The target is an initiation factor 2B subunit 1/2 family protein from Bacillus, possibly a single domain of it: MNIQPTFSQSVEWKDNYIQLLNQQALPERTEYLKLTSIEEVYDSIVTLKVTEERDIRVTAAFGLALAALAYPACDLEEWRAQLKADRDYLEKSNPTVNKLSSCLDRMMQSITDAKTINEAKTDLIHEAIKIQIQEENE

The starting binder is an antibody Fv: VH: QVQLQQSGPDVVRPGVSVKISCKGSGYTFTSYSMHWVKQSHAKSLEWIGVIYPGFDYEKYNQKFKGKAAITVDKSSSTAYLELARLTSEDSAIYYCASGPGLIPGHYWGQGTSVTVSS VL: DIVLTQSPATLSVTPGDSVSLSCRASQTILRILHWYQQKSHESPRLLIKYATQLESGIPSRFSGSGSGTDFTLSINSVETEDFGMYFCQQAFSYPYTFGAGTKLELK

Modelled complex:
Amino acid sequence: MNIQPTFSQSVEWKDNYIQLLNQQALPERTEYLKLTSIEEVYDSIVTLKVTEERDIRVTAAFGLALAALAYPACDLEEWRAQLKADRDYLEKSNPTVNKLSSCLDRMMQSITDAKTINEAKTDLIHEAIKIQIQEENE
Amino acid sequence: QVQLQQSGPDVVRPGVSVKISCKGSGYTFTSYSMHWVKQSHAKSLEWIGVIYPGFDYEKYNQKFKGKAAITVDKSSSTAYLELARLTSEDSAIYYCASGPGLIPGHYWGQGTSVTVSS
Amino acid sequence: DIVLTQSPATLSVTPGDSVSLSCRASQTILRILHWYQQKSHESPRLLIKYATQLESGIPSRFSGSGSGTDFTLSINSVETEDFGMYFCQQAFSYPYTFGAGTKLELK
């Protein structure tokens, strides 16, 4: 068995979508999914395209950031309310995953001090990447 | 295959402005953030700011607010740095840099020398 | 602002030596610390991303370690093409900042 470090991750944030390694296609083929909506993120978790608990937490965190990018123009408090609803939606994708709720709550906490929607969007993306980096140390 | 191509060097008088371009190729321009970095005499590197072409958001180092303006033209895959009211302290090499995630310097332009002389 | 302190400022070595360069952050930055090499008259080049991950195309004699506040770039058996400046850079929080650099030069 040849095992070497990989610089590719099973879930990666691209600037406006998520690239996800499809666990259901392995080992027969290596397939990457392009997730462009929160519904595709939810479906990927429910249909076991991602199976490791830490990868599910990271995928959900990026899913919340992805949803936040798609909201139509609105005021910050309406935007926060939409985000909260989407946080709750993603939690339901697999409520038995350890620390999924706290991971999503950490995402919500990252924007409490943001003064604009675009600042908050940046804060969410950066927090999701920080979560991913920390999960890789576990 | 990713390349960041910057405009050529500028020699300018104090008090005028300069606009530096950075054209990205070999990737989807809206997929990565675009950063600007100043390198002054002591080879020190200073982050000027970032623009996210995918959702038209920019953030500046407080030190450069009022001095620098970062913009993009998505149709030409080009970012711009405009420097206003130049003084001799603005003489430096200016780099654009881009990358995924939290890696601002995954790719670098070749640098643009700006010289402010009387 | 997060201050990155690089040491030593200059490191004089003979090819074949193994060396370590230090970068210390004024607060925790997790592993969101990158290392760049800059040779004379060139743009910076990414060597190590996220403190420990070797960038594609970078020789395996380069490695990175550390987390939190203390980070190390190691070069096992320095080659003549390795001389130049080495900068660390954090992207944990705005404004992003660089260390002052370590100059690696021929003894």

The site lies mainly on a helical stretch of the target from N118 to N137. Heavy-chain Y52, F55, Y57 and L102 cover its earlier part and nearby target L69, while light-chain R31, I32, Y50 and F92 meet it from K130 onward. Numbering is sequential along each chain. All structures and outcomes here come from computation, and none was measured experimentally.

What happens with heavy-chain S31N+F55P? S31 in CDR-H1 grazes target D15, and F55 in CDR-H2 rests against target L69 and K121.

Prediction: Affinity is expected to fall sharply, and no reliable pose emerges. Proline removes an aromatic ring and constrains the backbone, a plausible cause, though S31N may contribute.

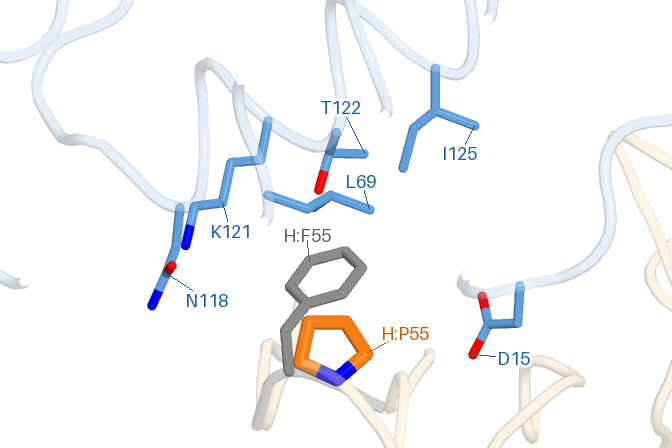
Heavy-chain F55P overlaid on the earlier pose near target L69 and K121, with the old side chain gray, the new one orange and target residues blue. Dashes in these pictures mark polar contacts in a single prediction; some don't hold up in repeat predictions, and the text doesn't count them.

How does heavy-chain T30P with light-chain F92L fare? T30 has no stable contact, while F92 in CDR-L3 packs against target K130 and hydrogen-bonds to it through the backbone.

Prediction: The pair is predicted to impair binding. P30 brushes target D15, and L92 keeps the packing without the hydrogen bond. Light-chain R31 also loses its salt bridge to target E136, so weaker polar anchoring may be responsible.

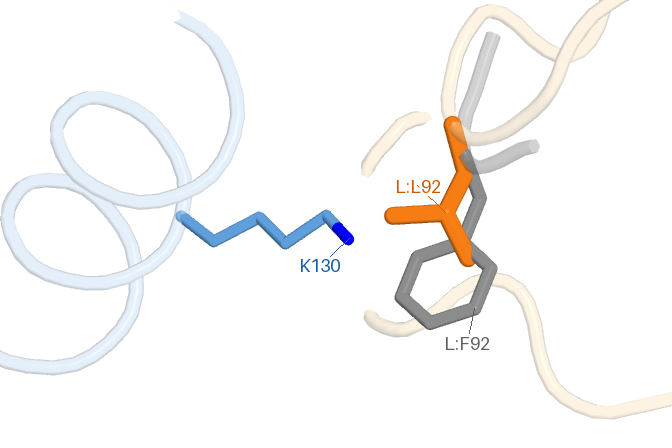
Light-chain F92L beside target K130.

What follows from heavy-chain Y52S with light-chain Y96K? Y52 in CDR-H2 lies against target T122 and hydrogen-bonds to target H126, which Y96 in CDR-L3 only skims.

Prediction: Predicted binding is greatly reduced. K96 gains a hydrogen bond to H126, but S52 loses contact, and light-chain R31 no longer bonds to the backbone of target I133. Serine is probably too short to replace the ring.

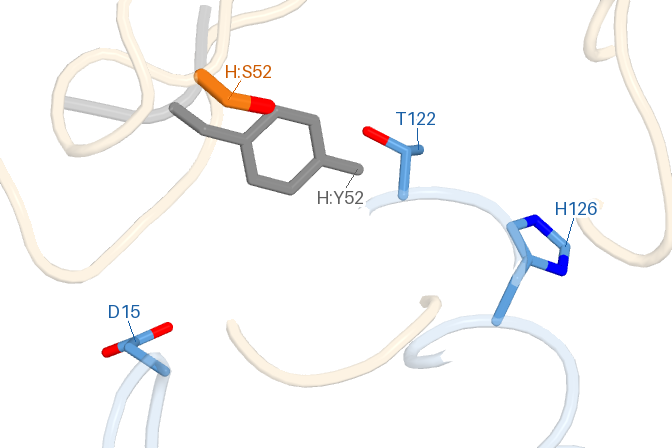
Heavy-chain Y52S near target T122 and H126.

What about light-chain L54Y+Y94L? L54 in CDR-L2 makes no lasting contact, and Y94 in CDR-L3 just reaches target H126.

Prediction: Predicted binding is essentially unchanged, and the starting design is kept. Both positions remain peripheral. Heavy-chain Y57 loses its packing on target E119 and light-chain R31 its salt bridge, so neither contact seems indispensable.

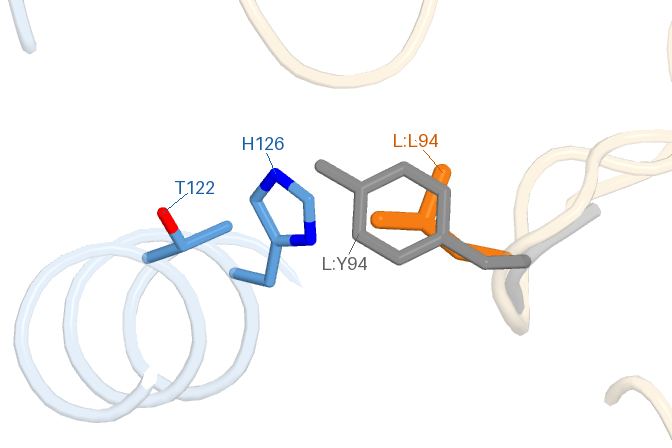
Light-chain Y94L near target T122 and H126.

What does heavy-chain Y57T+L102I do? Y57 in CDR-H2 leans on target E119, and L102 in CDR-H3 sits among target H126, I129 and K130.

Prediction: This variant is expected to hurt binding badly, and it cannot be placed with confidence. Both new side chains branch near the backbone and may fit poorly against the helix, but their effects cannot be separated.

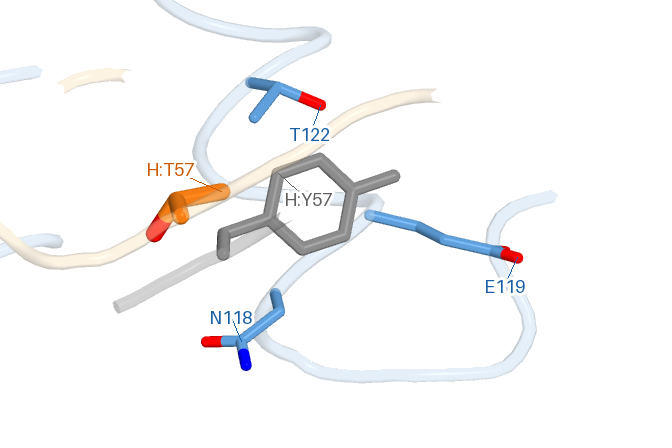
Heavy-chain Y57T near target N118, E119 and T122.

How does heavy-chain G101D with light-chain F92Y compare? G101 in CDR-H3 grazes target I129, and F92 holds target K130 by packing and a backbone hydrogen bond.

Prediction: Predicted affinity rises, making this the best design so far. D101 packs against target H126 and hydrogen-bonds to it, while Y92 preserves both K130 contacts. Giving the histidine a carboxylate partner may explain the gain. The pose also shifts, and light-chain R31 loses its bond to target I133 and its packing on N137.

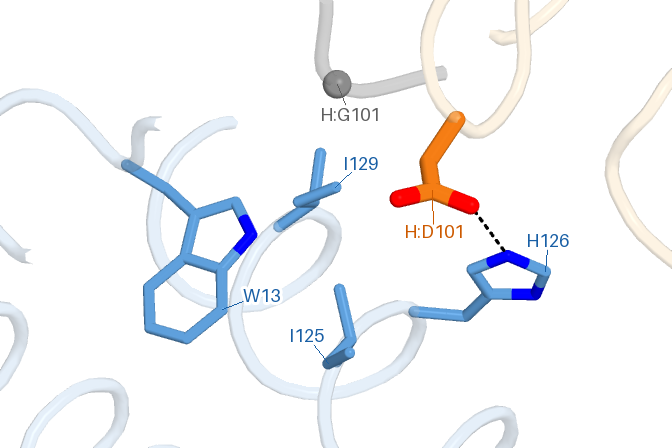
Heavy-chain G101D among target W13, I125, H126 and I129.

What comes of heavy-chain F55T with light-chain R31H? F55 now contacts target L69, N118 and I125, with a backbone hydrogen bond to N118. R31 touches target F7 and forms a salt bridge with E136.

Prediction: Predicted affinity falls steeply, with no dependable pose. Threonine offers less hydrophobic surface, and histidine lacks arginine's reach and steady charge, so both ends of the interface probably suffer.

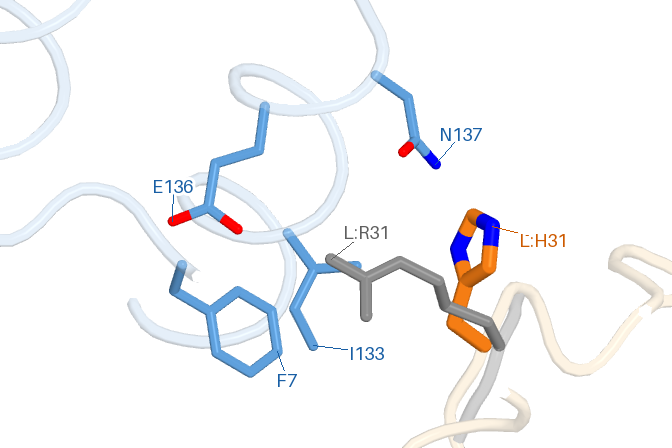
Light-chain R31H overlaid on the earlier pose near target F7, I133, E136 and N137.

What is the effect of light-chain Y92F+Y94H? Y92 engages target K130, while Y94 lightly touches target T122 and H126.

Prediction: Binding is predicted to stay about the same, and neither substitution is kept. F92 makes both K130 contacts, and H94 skims H126. The hydroxyl at position 92 appears unnecessary, which points to heavy-chain G101D as the likelier source of the earlier gain.

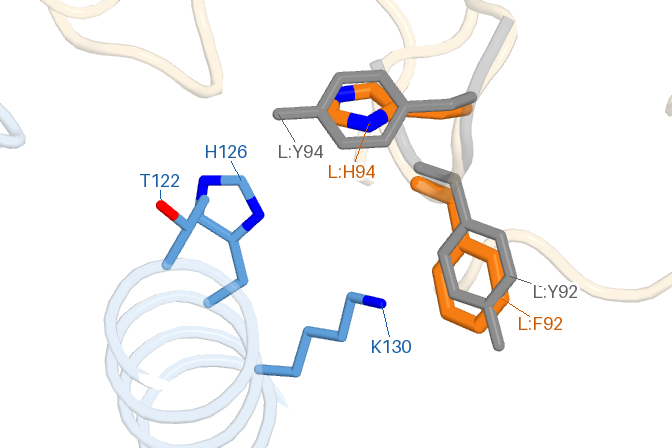
Light-chain Y92F+Y94H with target T122, H126 and K130.

How does heavy-chain T30I with light-chain I32S turn out? T30 has no regular partner, whereas I32 in CDR-L1 nestles against target K130 and I133.

Prediction: The pair is predicted to impair binding severely, leaving the pose uncertain. Small, polar serine probably cannot cover the nonpolar patch formed by I133 and the lysine's carbon chain, although T30I is not excluded as a cause.

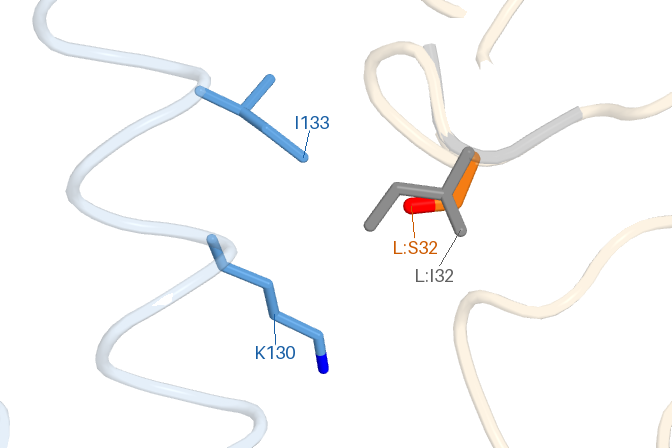
Light-chain I32S overlaid on the earlier pose beside target K130 and I133.

What happens with light-chain Q53V+Y96T? Q53 in CDR-L2 rests on target F7, and Y96 brushes target H126.

Prediction: Predicted affinity holds roughly level, so the variant is set aside. V53 grazes target P5, and T96 makes no stable contact. New packing of heavy-chain D101 on target I125 and light-chain Y94 on H126 may offset the losses.

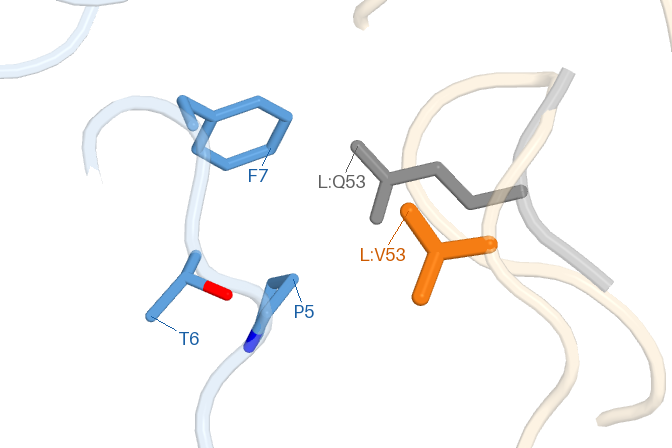
Light-chain Q53V near target P5, T6 and F7.

What about heavy-chain P100K with light-chain L30I? P100 in CDR-H3 has no lasting contact, and L30 in CDR-L1 lies against target K130 and Q134.

Prediction: The pair is predicted to improve binding and becomes the best design so far. K100 forms a salt bridge with D15 in a target loop, and I30 keeps leucine's partners. In the heavy chain, Y52 gains packing on target H126 and L102 on K130, while D101 leaves H126 for I129. Light-chain Q53 loses target F7. The charge pair and the repacking could both contribute.

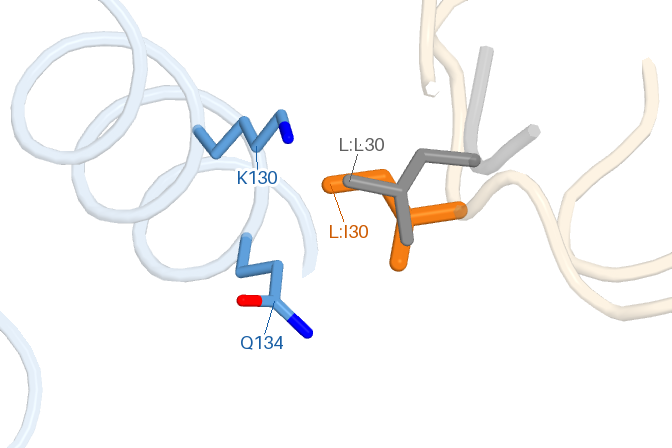
Light-chain L30I beside target K130 and Q134.

What does heavy-chain I103V+H106L do? Both residues belong to CDR-H3, and neither consistently touches the target.

Prediction: Predicted binding is about unchanged, and the substitutions are not carried forward. The new side chains also stay clear of the target, which likely explains the tolerance.

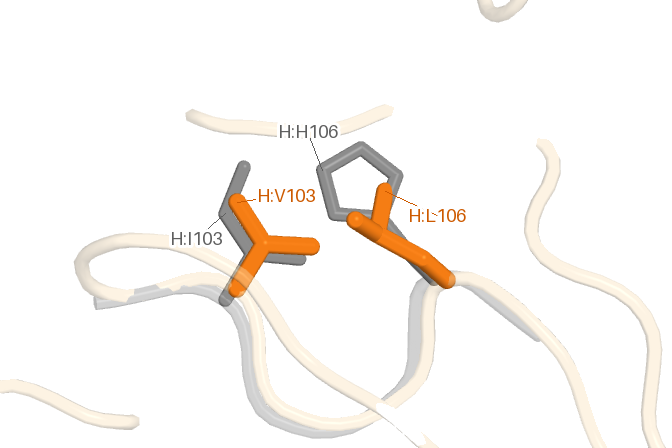
Heavy-chain I103V+H106L, with no target residue close enough to draw.

How does light-chain I30Y+I32V fare? Both isoleucines contact target K130, with I30 also meeting Q134 and I32 meeting I133.

Prediction: These substitutions are expected to hurt binding. Y30 keeps Q134 and V32 keeps I133, but both lose K130. Enclosing that lysine seems to depend on side-chain size and shape as well as hydrophobicity.

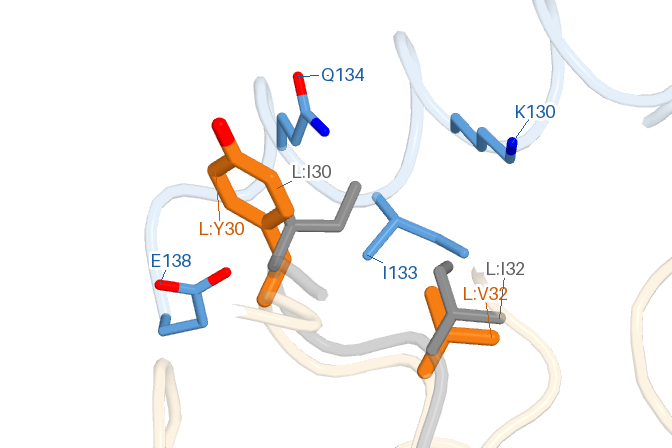
Light-chain I30Y+I32V near target K130, I133 and Q134.

What follows from heavy-chain Y52Q+D101I? Y52 packs against target T122 and H126, and D101 against target I129.

Prediction: Predicted binding is much reduced, and no trustworthy pose results. Losing the flat ring at position 52 is again a suspect, though a branched hydrophobic residue at 101 might also disturb CDR-H3.

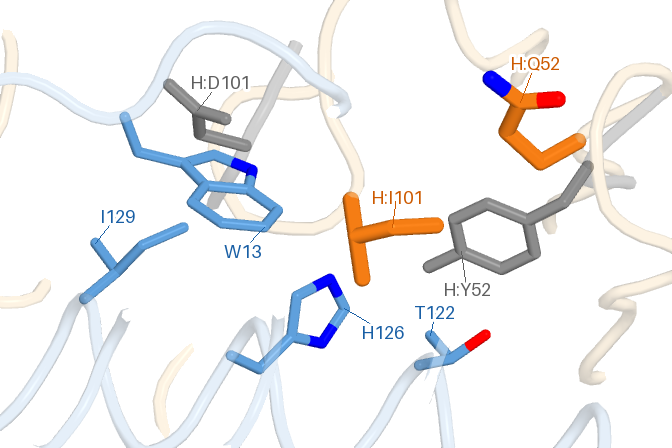
Heavy-chain Y52Q+D101I overlaid on the earlier pose near target W13, T122, H126 and I129.

What comes of heavy-chain Y52A with light-chain Y92E? Y52 covers target T122 and H126, and Y92 both packs against and hydrogen-bonds to target K130.

Prediction: Predicted affinity falls a long way. A52 loses contact, and E92 retains only the backbone bond. Heavy-chain F55 also loses packing on target N118, and light-chain R31 its salt bridge. The glutamate forms no salt bridge with K130, suggesting that an opposite charge cannot stand in for a ring here.

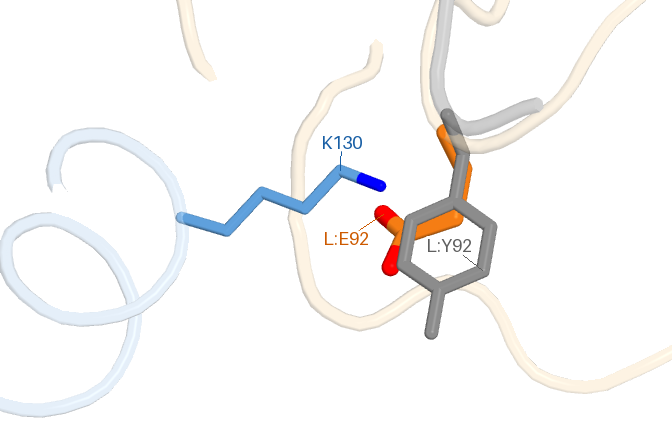
Light-chain Y92E beside target K130.

How does heavy-chain K100R with light-chain Y94A compare? K100 pairs with target D15, and Y94 skims target T122 and H126.

Prediction: Little change in binding is expected, and the best design so far stands. R100 only grazes target K14 and D15, and A94 has no stable contact. The salt bridge disappears at no evident cost, which cautions against crediting it alone for the earlier gain.

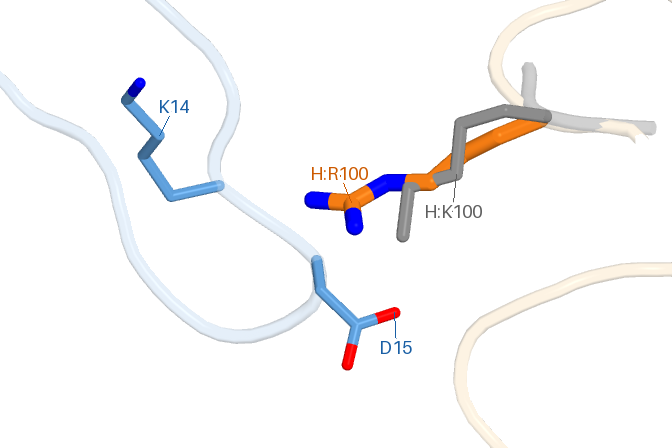
Heavy-chain K100R near target K14 and D15.

The best design overall, predicted to bind better than the start and modelled with a confident interface, carries heavy-chain P100K+G101D and light-chain L30I+F92Y: VH: QVQLQQSGPDVVRPGVSVKISCKGSGYTFTSYSMHWVKQSHAKSLEWIGVIYPGFDYEKYNQKFKGKAAITVDKSSSTAYLELARLTSEDSAIYYCASGKDLIPGHYWGQGTSVTVSS VL: DIVLTQSPATLSVTPGDSVSLSCRASQTIIRILHWYQQKSHESPRLLIKYATQLESGIPSRFSGSGSGTDFTLSINSVETEDFGMYFCQQAYSYPYTFGAGTKLELK

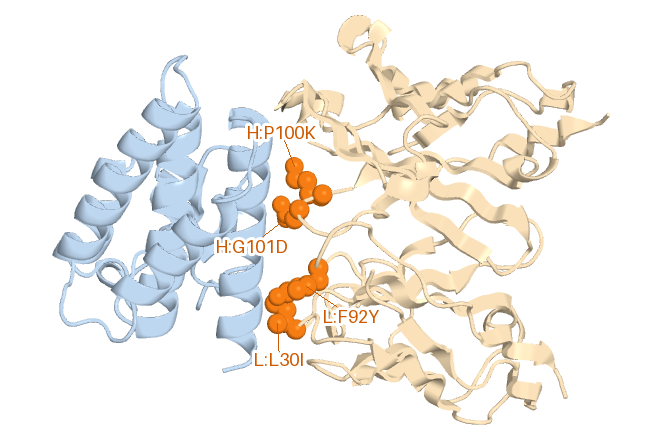
The final complex, with the target pale blue, the binder pale orange and side chains that differ from the start as orange spheres.

The predictions favor a binder that lines the target helix with aromatic and closely fitted aliphatic side chains. In the heavy chain, that means Y52 against target T122 and H126, F55 against L69, N118, K121 and I125, Y57 against N118 and E119, and L102 among H126, I129 and K130. Aspartate at heavy-chain 101 and a basic residue at 100 are also favored, though neither depends clearly on one fixed polar contact.

In the light chain, the predictions favor surrounding target K130 with I30, I32 and either phenylalanine or tyrosine at 92, while R31 reaches target I133, E136 and N137. Light-chain 53, 54 and 94 and heavy-chain 103 and 106 tolerate the substitutions tried. Because every variant changes two residues, individual roles remain inferences. The pattern argues against replacing the core rings with small or polar residues, or reshaping the aliphatic side chains so that they lose target K130.